Client: The target is a 6-phosphogluconate dehydrogenase NADP-binding domain-containing protein from Pseudomonadota: MPRVAFIGLGRMGHGMAGRYLDAGFTVTLWNRSKAKAEDLIARGATWATSPEDAAIDADAVVTMVADDGASRAVWLGPKGAAKTAKAGTIAIECSTVSYDHVREMGRELNARGLIYVDCP

The starting nanobody, numbered sequentially, is: QVQLVESGGGSVQAGGSLRLSCAASGSISNLNTLAWFRQAPGKGREGVAVIILGIPVGDAVKGRFTISQDNAKNTLYLQMNSLKPEDTAMYYCAASPKILRAKSLYDISGYDYWGQGTQVTVSS

Modelled complex:
């Protein structure tokens, strides 16, 4: 089964991560607060210590975070997913972010060999 | 040339479930983007769910629908749960050999291959 790293467990992100588990994907989670992940971990998800850690061996990295700054931090920050995501990994942006942010992230992540997809 | 054939449509009461199938001629693993679209009476065709390289993208109809594919059977699926009358539509399977990006994911012009559709009718 493909490995999905899921970053950001707000109301919608928690629900979506749960649906990946229901579909039988291997799910690795990161969220700023681990408490929001505890029920998903009990359902078989793995906890990661950072977005960088979550992206190790992932086939897809999904982000659902609050804004442009949070999105940039989890992708390109010091412990960002882009440091470890392999070329060919699908980078799925489901966060509520600006058009300009999506364009900038697309340029940077595609340049690293990731397949950046904006999820409207 | 790839042919896509939908099946599994029908009539169901609100709250019910249906599973749509889309059989592909040839290898489905060569179709990097696969999707379900729907067209309700008097409306345009709209994207419902997308799968890229075997990974579902986004949240289909507020989580009520789930797209999946079985490469061994060359089949794309749409599991539809908690159906509502507003889900009544002709449902279409679509595919592209390309990896489509955000602006093309739910745009009919991004897809090269289309099935003929299967009718789903949800009664109250």
């Amino acid at each position: 089964m493909p490995r999905v790293a899921f970053i950001g467990l707000g109301r919608m992100g928690h629900g979506m991560a749960g649906r990946y588990l229901d579909a039988g994907f291997t799910v690795t989670l990161w969220n700023r607060s681990k408490a929001k992940a505890e029920d998903l971990i009990a359902r078989g998800a793995t906890w990661a210590t950072s977005p960088e850690d979550a992206a190790i061996d992932a086939d897809a990295v999904v982000t659902m975070v609050a804004d442009d700054g949070a999105s940039r931090a989890v992708w390109l920050g010091p412990k960002g997913a882009a440091k470890t995501a392999k070329a060919g990994t699908i980078a799925i942006e489901c966060s509520t972010v600006s058009y300009d942010h999506v364009r900038e992230m697309g340029r940077e992540l595609n340049a690293r060999g990731l397949i950046y997809v904006d999820c409207p | 040339q790839v042919q896509l054939v939908e099946s599994g449509g029908g009539s169901v009461q609100a709250g019910g479930s249906l599973r749509l199938s889309c059989a592909a001629s040839g290898s489905i693993s060569n179709l990097n983007t696969l999707a379900w679209f729907r067209q309700a009476p008097g409306k345009g065709r709209e994207g419902v769910a997308v799968i890229i390289l075997g990974i579902p993208v986004g949240d289909a109809v507020k989580g009520r629908f789930t797209i999946s594919q079985d490469n061994a059977k060359n089949t794309l699926y749409l599991q539809m749960n908690s159906l509502k009358p507003e889900d009544t539509a002709m449902y279409y399977c679509a595919a592209s050999p390309k990896i489509l990006r955000a602006k093309s994911l739910y745009d009919i012009s991004g897809y090269d291959y289309w099935g003929q559709g299967t009718q789903v009718t949800v009664s109250s």

Consultant: All structures and binding changes here come from a model's prediction of each variant's interface, not from measurement.

Client: Would G58S/Y106R in the binder be expected to raise or lower binding?

Consultant: Lower it sharply, most likely. G58 in CDR2 grazes target M16, C94 and C119, and Y106 in CDR3 rests against target P120. The variant has no reliable pose, and neither mutation can be blamed alone.

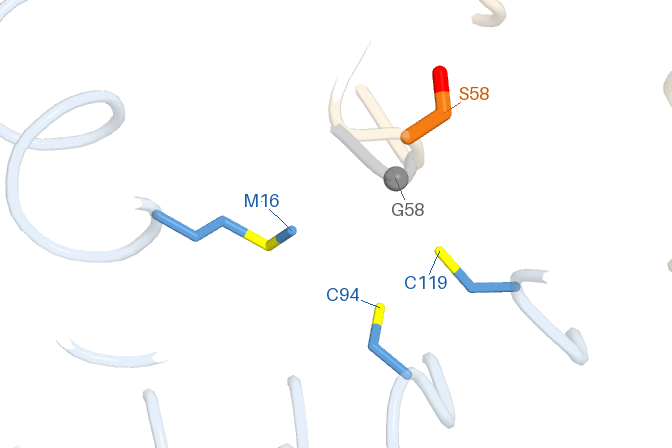
G58S on the earlier pose, with the old residue gray, the new orange, and target M16, C94 and C119 blue. The close-ups each come from a single predicted structure, whose polar contacts are dashed; a bond that most other predictions lack is treated as absent in the text.

Client: Is the binder improved by Y106K?

Consultant: It appears so, and this becomes the incumbent. Lysine gives up the contact with target P120, while binder P56 gains packing against target Y20. The aromatic ring seems dispensable.

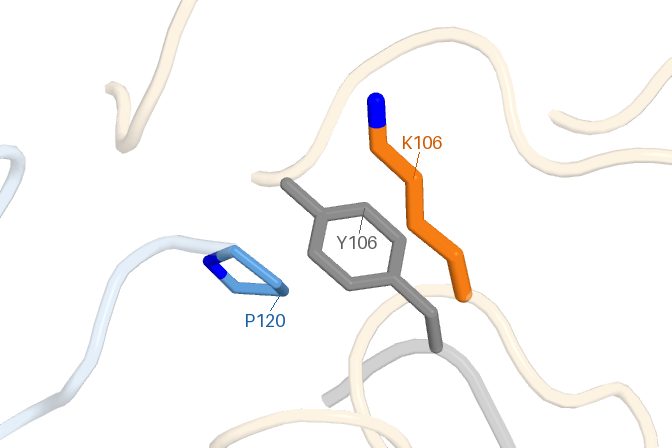
Y106K beside target P120.

Client: What's the predicted effect of G54S/I55S?

Consultant: Negative, strongly. In CDR2, G54 brushes target F25, and I55 nestles among target P2, F25, A60 and I90. The variant cannot be placed confidently. Serine probably suits that hydrophobic patch poorly, though losing glycine may also matter.

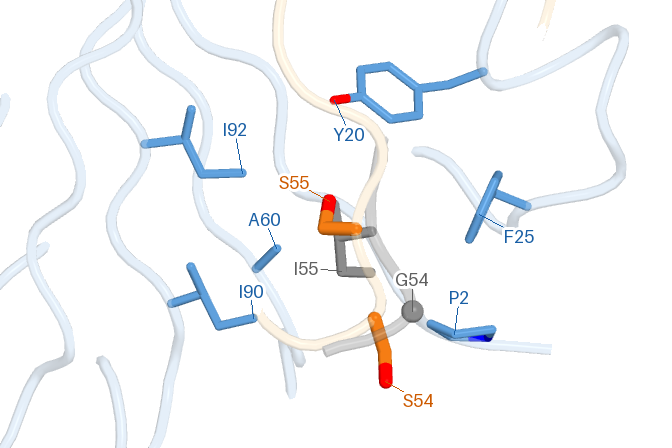
G54S/I55S on the earlier pose, near target P2, F25, A60 and I90.

Client: Is L105N tolerated without loss of predicted affinity?

Consultant: Yes, it even improves, so N105 joins K106. The CDR3 leucine only skims target V117, D118 and P120; asparagine makes no lasting contact, and binder P56 loses its packing against target Y20. These contacts don't explain the gain.

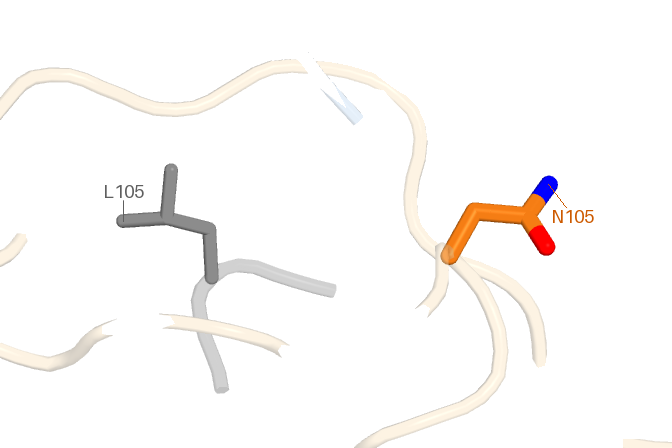
L105N, with the old binder laid onto the new pose.

Client: Relative to the incumbent, should D59F raise or lower binding?

Consultant: Lower it, most likely. D59 in CDR2 lies against target M16 and forms a salt bridge with target R19. Phenylalanine touches both and Y20 on that helix, and binder G63 gains a backbone hydrogen bond to R19, but these apparently cannot replace the charge pair.

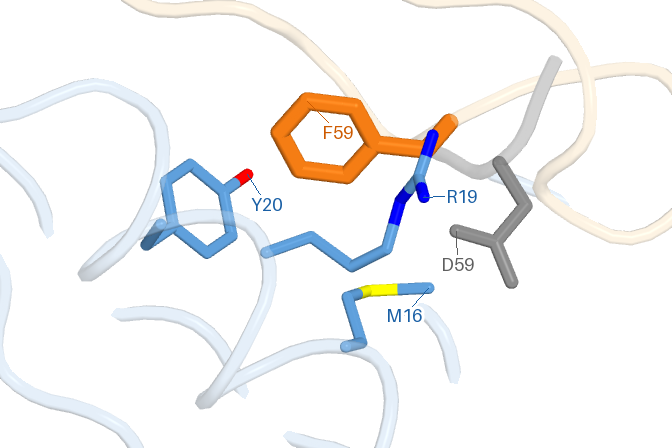
D59F with target M16, R19 and Y20.

Client: Does P56A improve the binder?

Consultant: It appears not; predicted binding worsens greatly. P56 in CDR2 sits against target F25, with a backbone hydrogen bond to target Y20. Alanine yields no dependable pose, perhaps because proline's ring holds the loop in shape.

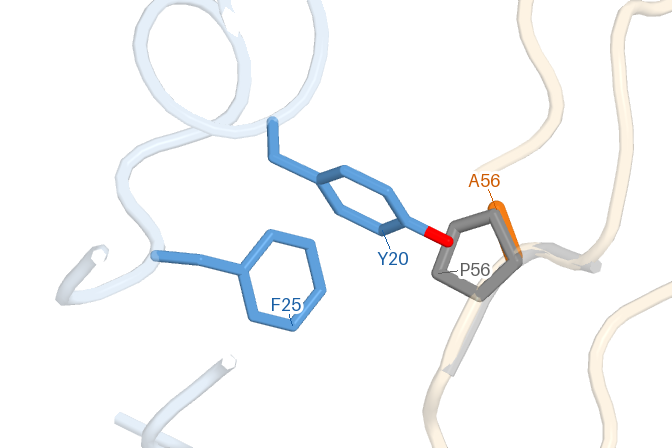
P56A on the earlier pose, beside target Y20 and F25.

Client: What's the expected effect of S104E?

Consultant: Negative, and by a lot. S104 in CDR3 has no stable target contact, and the variant has no trustworthy pose, so contacts offer no explanation.

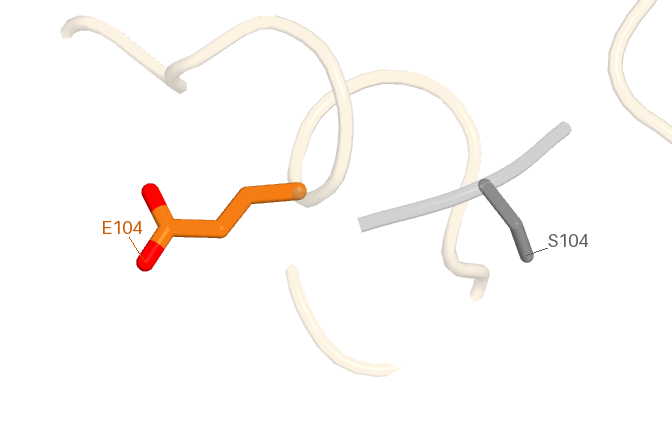
S104E laid onto the earlier pose.

Client: Is D59F/A102T tolerated without loss of affinity?

Consultant: No, predicted affinity falls. F59 again trades the salt bridge to target R19 for packing along that helix. Binder position 102 in CDR3 only grazes target D118, as either alanine or threonine.

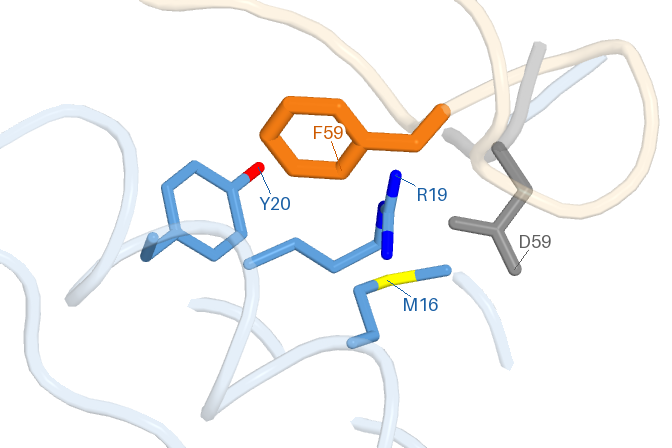
D59F against target M16, R19 and Y20.

Client: Would P56E be expected to raise or lower binding?

Consultant: Lower it steeply, most likely. Proline's contacts with target Y20 and F25 give way to an uncertain pose. Since alanine does likewise, losing proline is a likelier cause than adding charge.

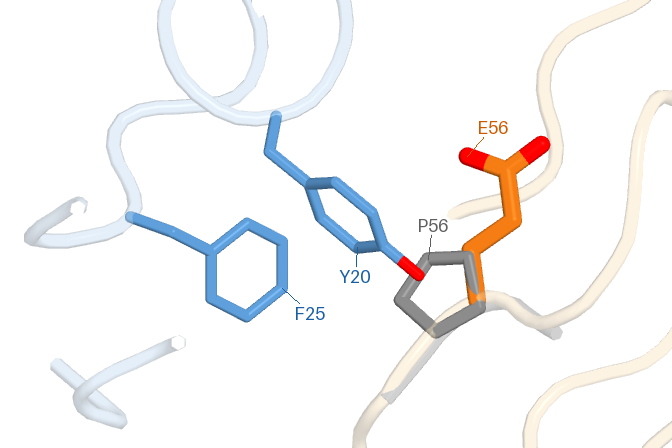
P56E on the earlier pose, near target Y20 and F25.

Client: Is the binder improved by D59H/I99P?

Consultant: It appears not; modelled binding is far worse. Histidine keeps the contact with target M16 but loses the salt bridge to R19. In CDR3, position 99 still meets target I115, though proline might strain the loop. Their effects can't be separated.

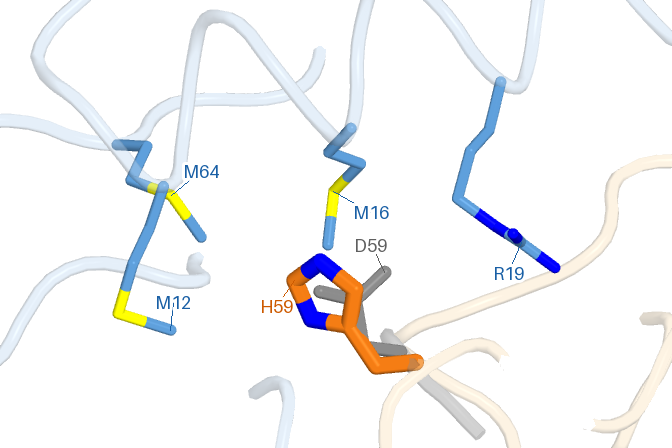
D59H among target M12, M16, R19 and M64.

Client: What's the computed effect of A102T/K103G?

Consultant: Positive, giving a new incumbent. T102 hydrogen-bonds to target D118, which alanine only brushes. G103 bonds backbone to backbone with D118, whereas lysine has no steady partner. Binder R101 also gains a backbone bond with D118, a hydrogen bond to target N110 and packing against target I115. Glycine may let the loop settle along this strand, but neither mutation earns sole credit.

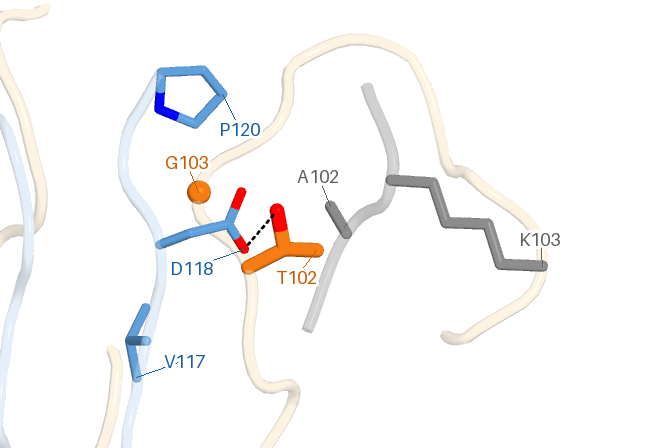
A102T/K103G with target V117, D118 and P120.

Client: Is S109D tolerated without loss of affinity?

Consultant: Yes, with predicted affinity about unchanged. Neither residue at this CDR3 position engages the target consistently, and the incumbent keeps serine.

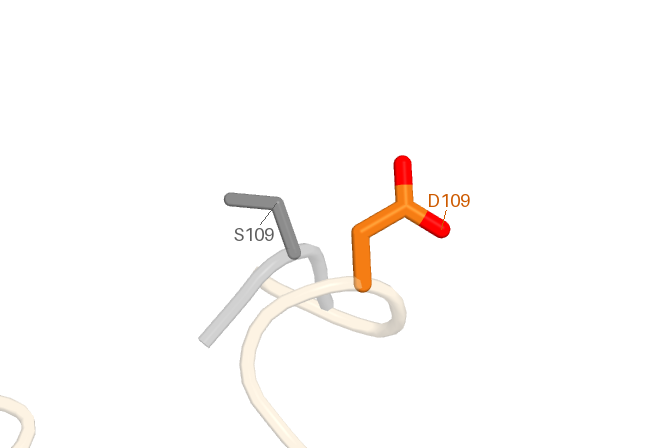
S109D in close-up, with no target residue near enough to draw.

Client: Should S104T raise or lower binding?

Consultant: Neither; binding likely stays about the same, so S104 remains. In the current loop, serine and threonine both just reach target P120, as suits a conservative swap at the interface's edge.

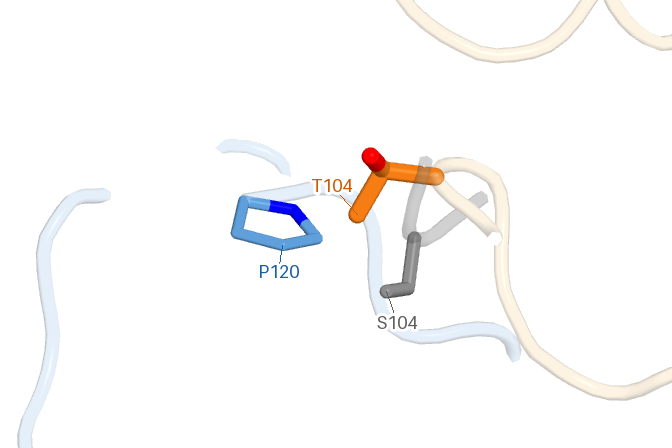
S104T beside target P120.

Client: Does P56K improve the binder?

Consultant: It appears not; predicted binding drops heavily. No reliable pose replaces proline's fit against target Y20 and F25. Neutral, acidic and basic replacements all fare badly, suggesting that proline's shape matters.

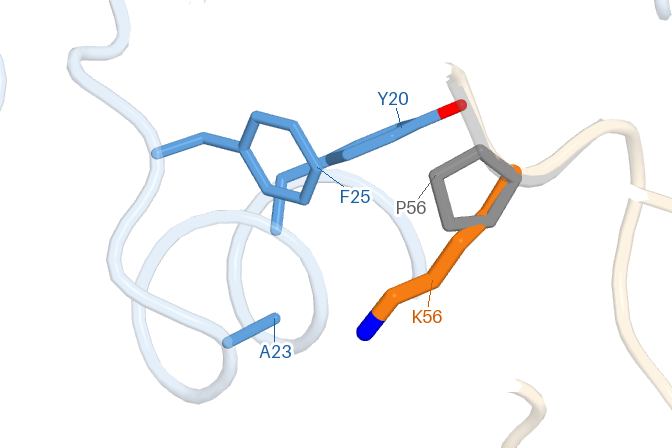
P56K on the earlier pose, near target Y20, A23 and F25.

Client: What's the modelled effect of T102E?

Consultant: Negative, severely. Glutamate loses the hydrogen bond to target D118, merely skimming it and the target's own V102, and binder G103 loses its backbone bond too. A longer, acidic side chain plausibly fits poorly beside aspartate.

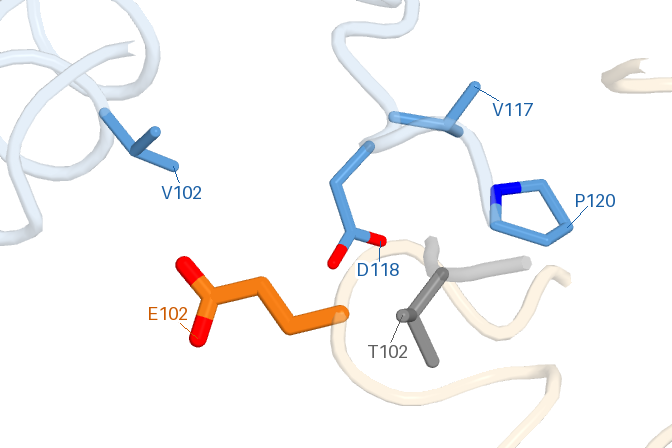
T102E with target V102, V117, D118 and P120.

Client: Is N30S/D59F tolerated without loss of affinity?

Consultant: No, affinity is predicted to drop. Position 30 in CDR1 has no lasting contact either way, while F59 forfeits the salt bridge to target R19. Binder V57 and R101 gain packing against target V117, but R101 loses its hold on target N110, I115 and D118.

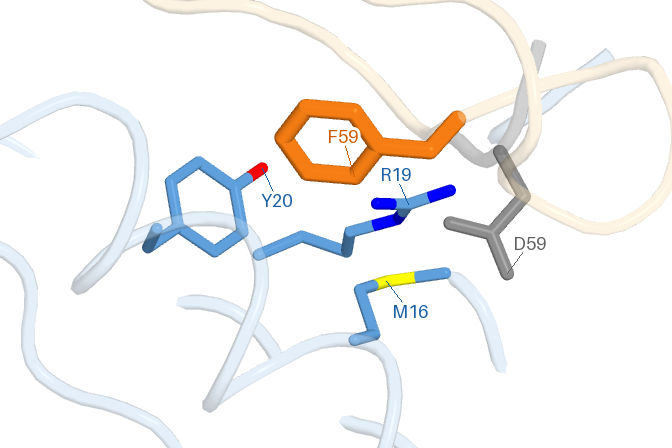
D59F alongside target M16, R19 and Y20.

Client: Would L53Y be expected to raise or lower binding?

Consultant: Lower it, most likely. Both side chains at this CDR2 position lean on target I90, so the contacts leave the loss unexplained. Tyrosine may be too bulky or polar there.

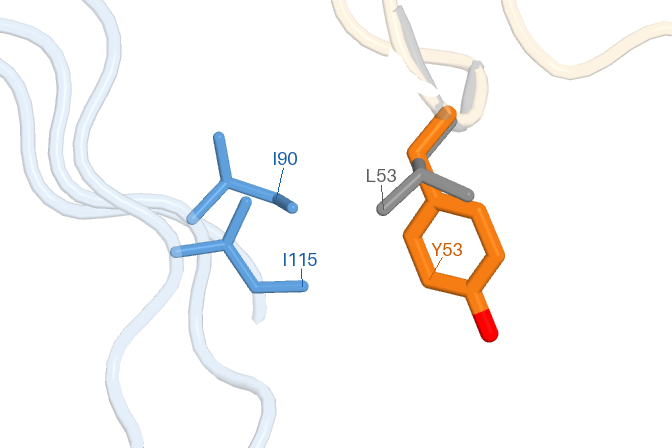
L53Y with target I90 and I115.

Client: Is the binder improved by D59F/R101K?

Consultant: It appears not; computed binding worsens. F59 touches target R19 and Y20 without a salt bridge. K101 loses arginine's hydrogen bonds and only grazes target N110, I115, Y116 and V117, while binder G103 loses its bond to target D118. D59F is harmful alone, so lysine's share is uncertain.

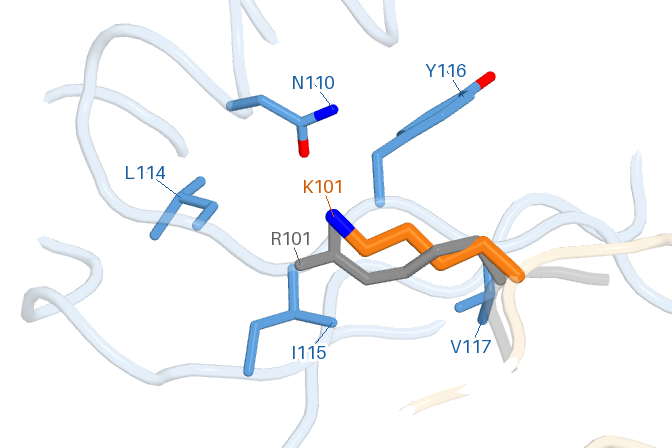
R101K near target N110, I115, Y116 and V117.

Client: Which design comes out best overall?

Consultant: The one carrying A102T/K103G/L105N/Y106K, which has a confidently modelled interface and is predicted to bind far better than the start: QVQLVESGGGSVQAGGSLRLSCAASGSISNLNTLAWFRQAPGKGREGVAVIILGIPVGDAVKGRFTISQDNAKNTLYLQMNSLKPEDTAMYYCAASPKILRTGSNKDISGYDYWGQGTQVTVSS

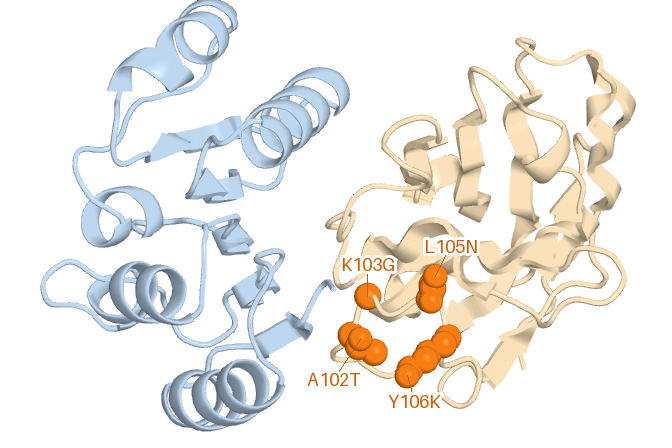
The final complex, with the target pale blue, the binder pale orange and the mutated side chains as orange spheres.

Client: What does this target want from a binder?

Consultant: The predictions favor a largely hydrophobic CDR2: I52 against target V117, L53 against I90, I55 among P2, A60 and I90, and V57 against I92 and C119. They favor proline at binder position 56, beside target Y20 and F25, and aspartate at 59, paired with target R19.

In CDR3, they favor I99 against target I115, R101 reaching target N110, I115 and D118, and threonine with glycine at 102 and 103, both hydrogen-bonded to D118. Binder positions 105 and 106 do better as asparagine and lysine, though neither holds the target steadily.

They argue against replacing binder P56, trading the D59 salt bridge for aromatic packing, putting tyrosine at 53, or putting glutamate at 102 or 104. G54S/I55S and G58S/Y106R are also disfavored, though the evidence covers them only as pairs.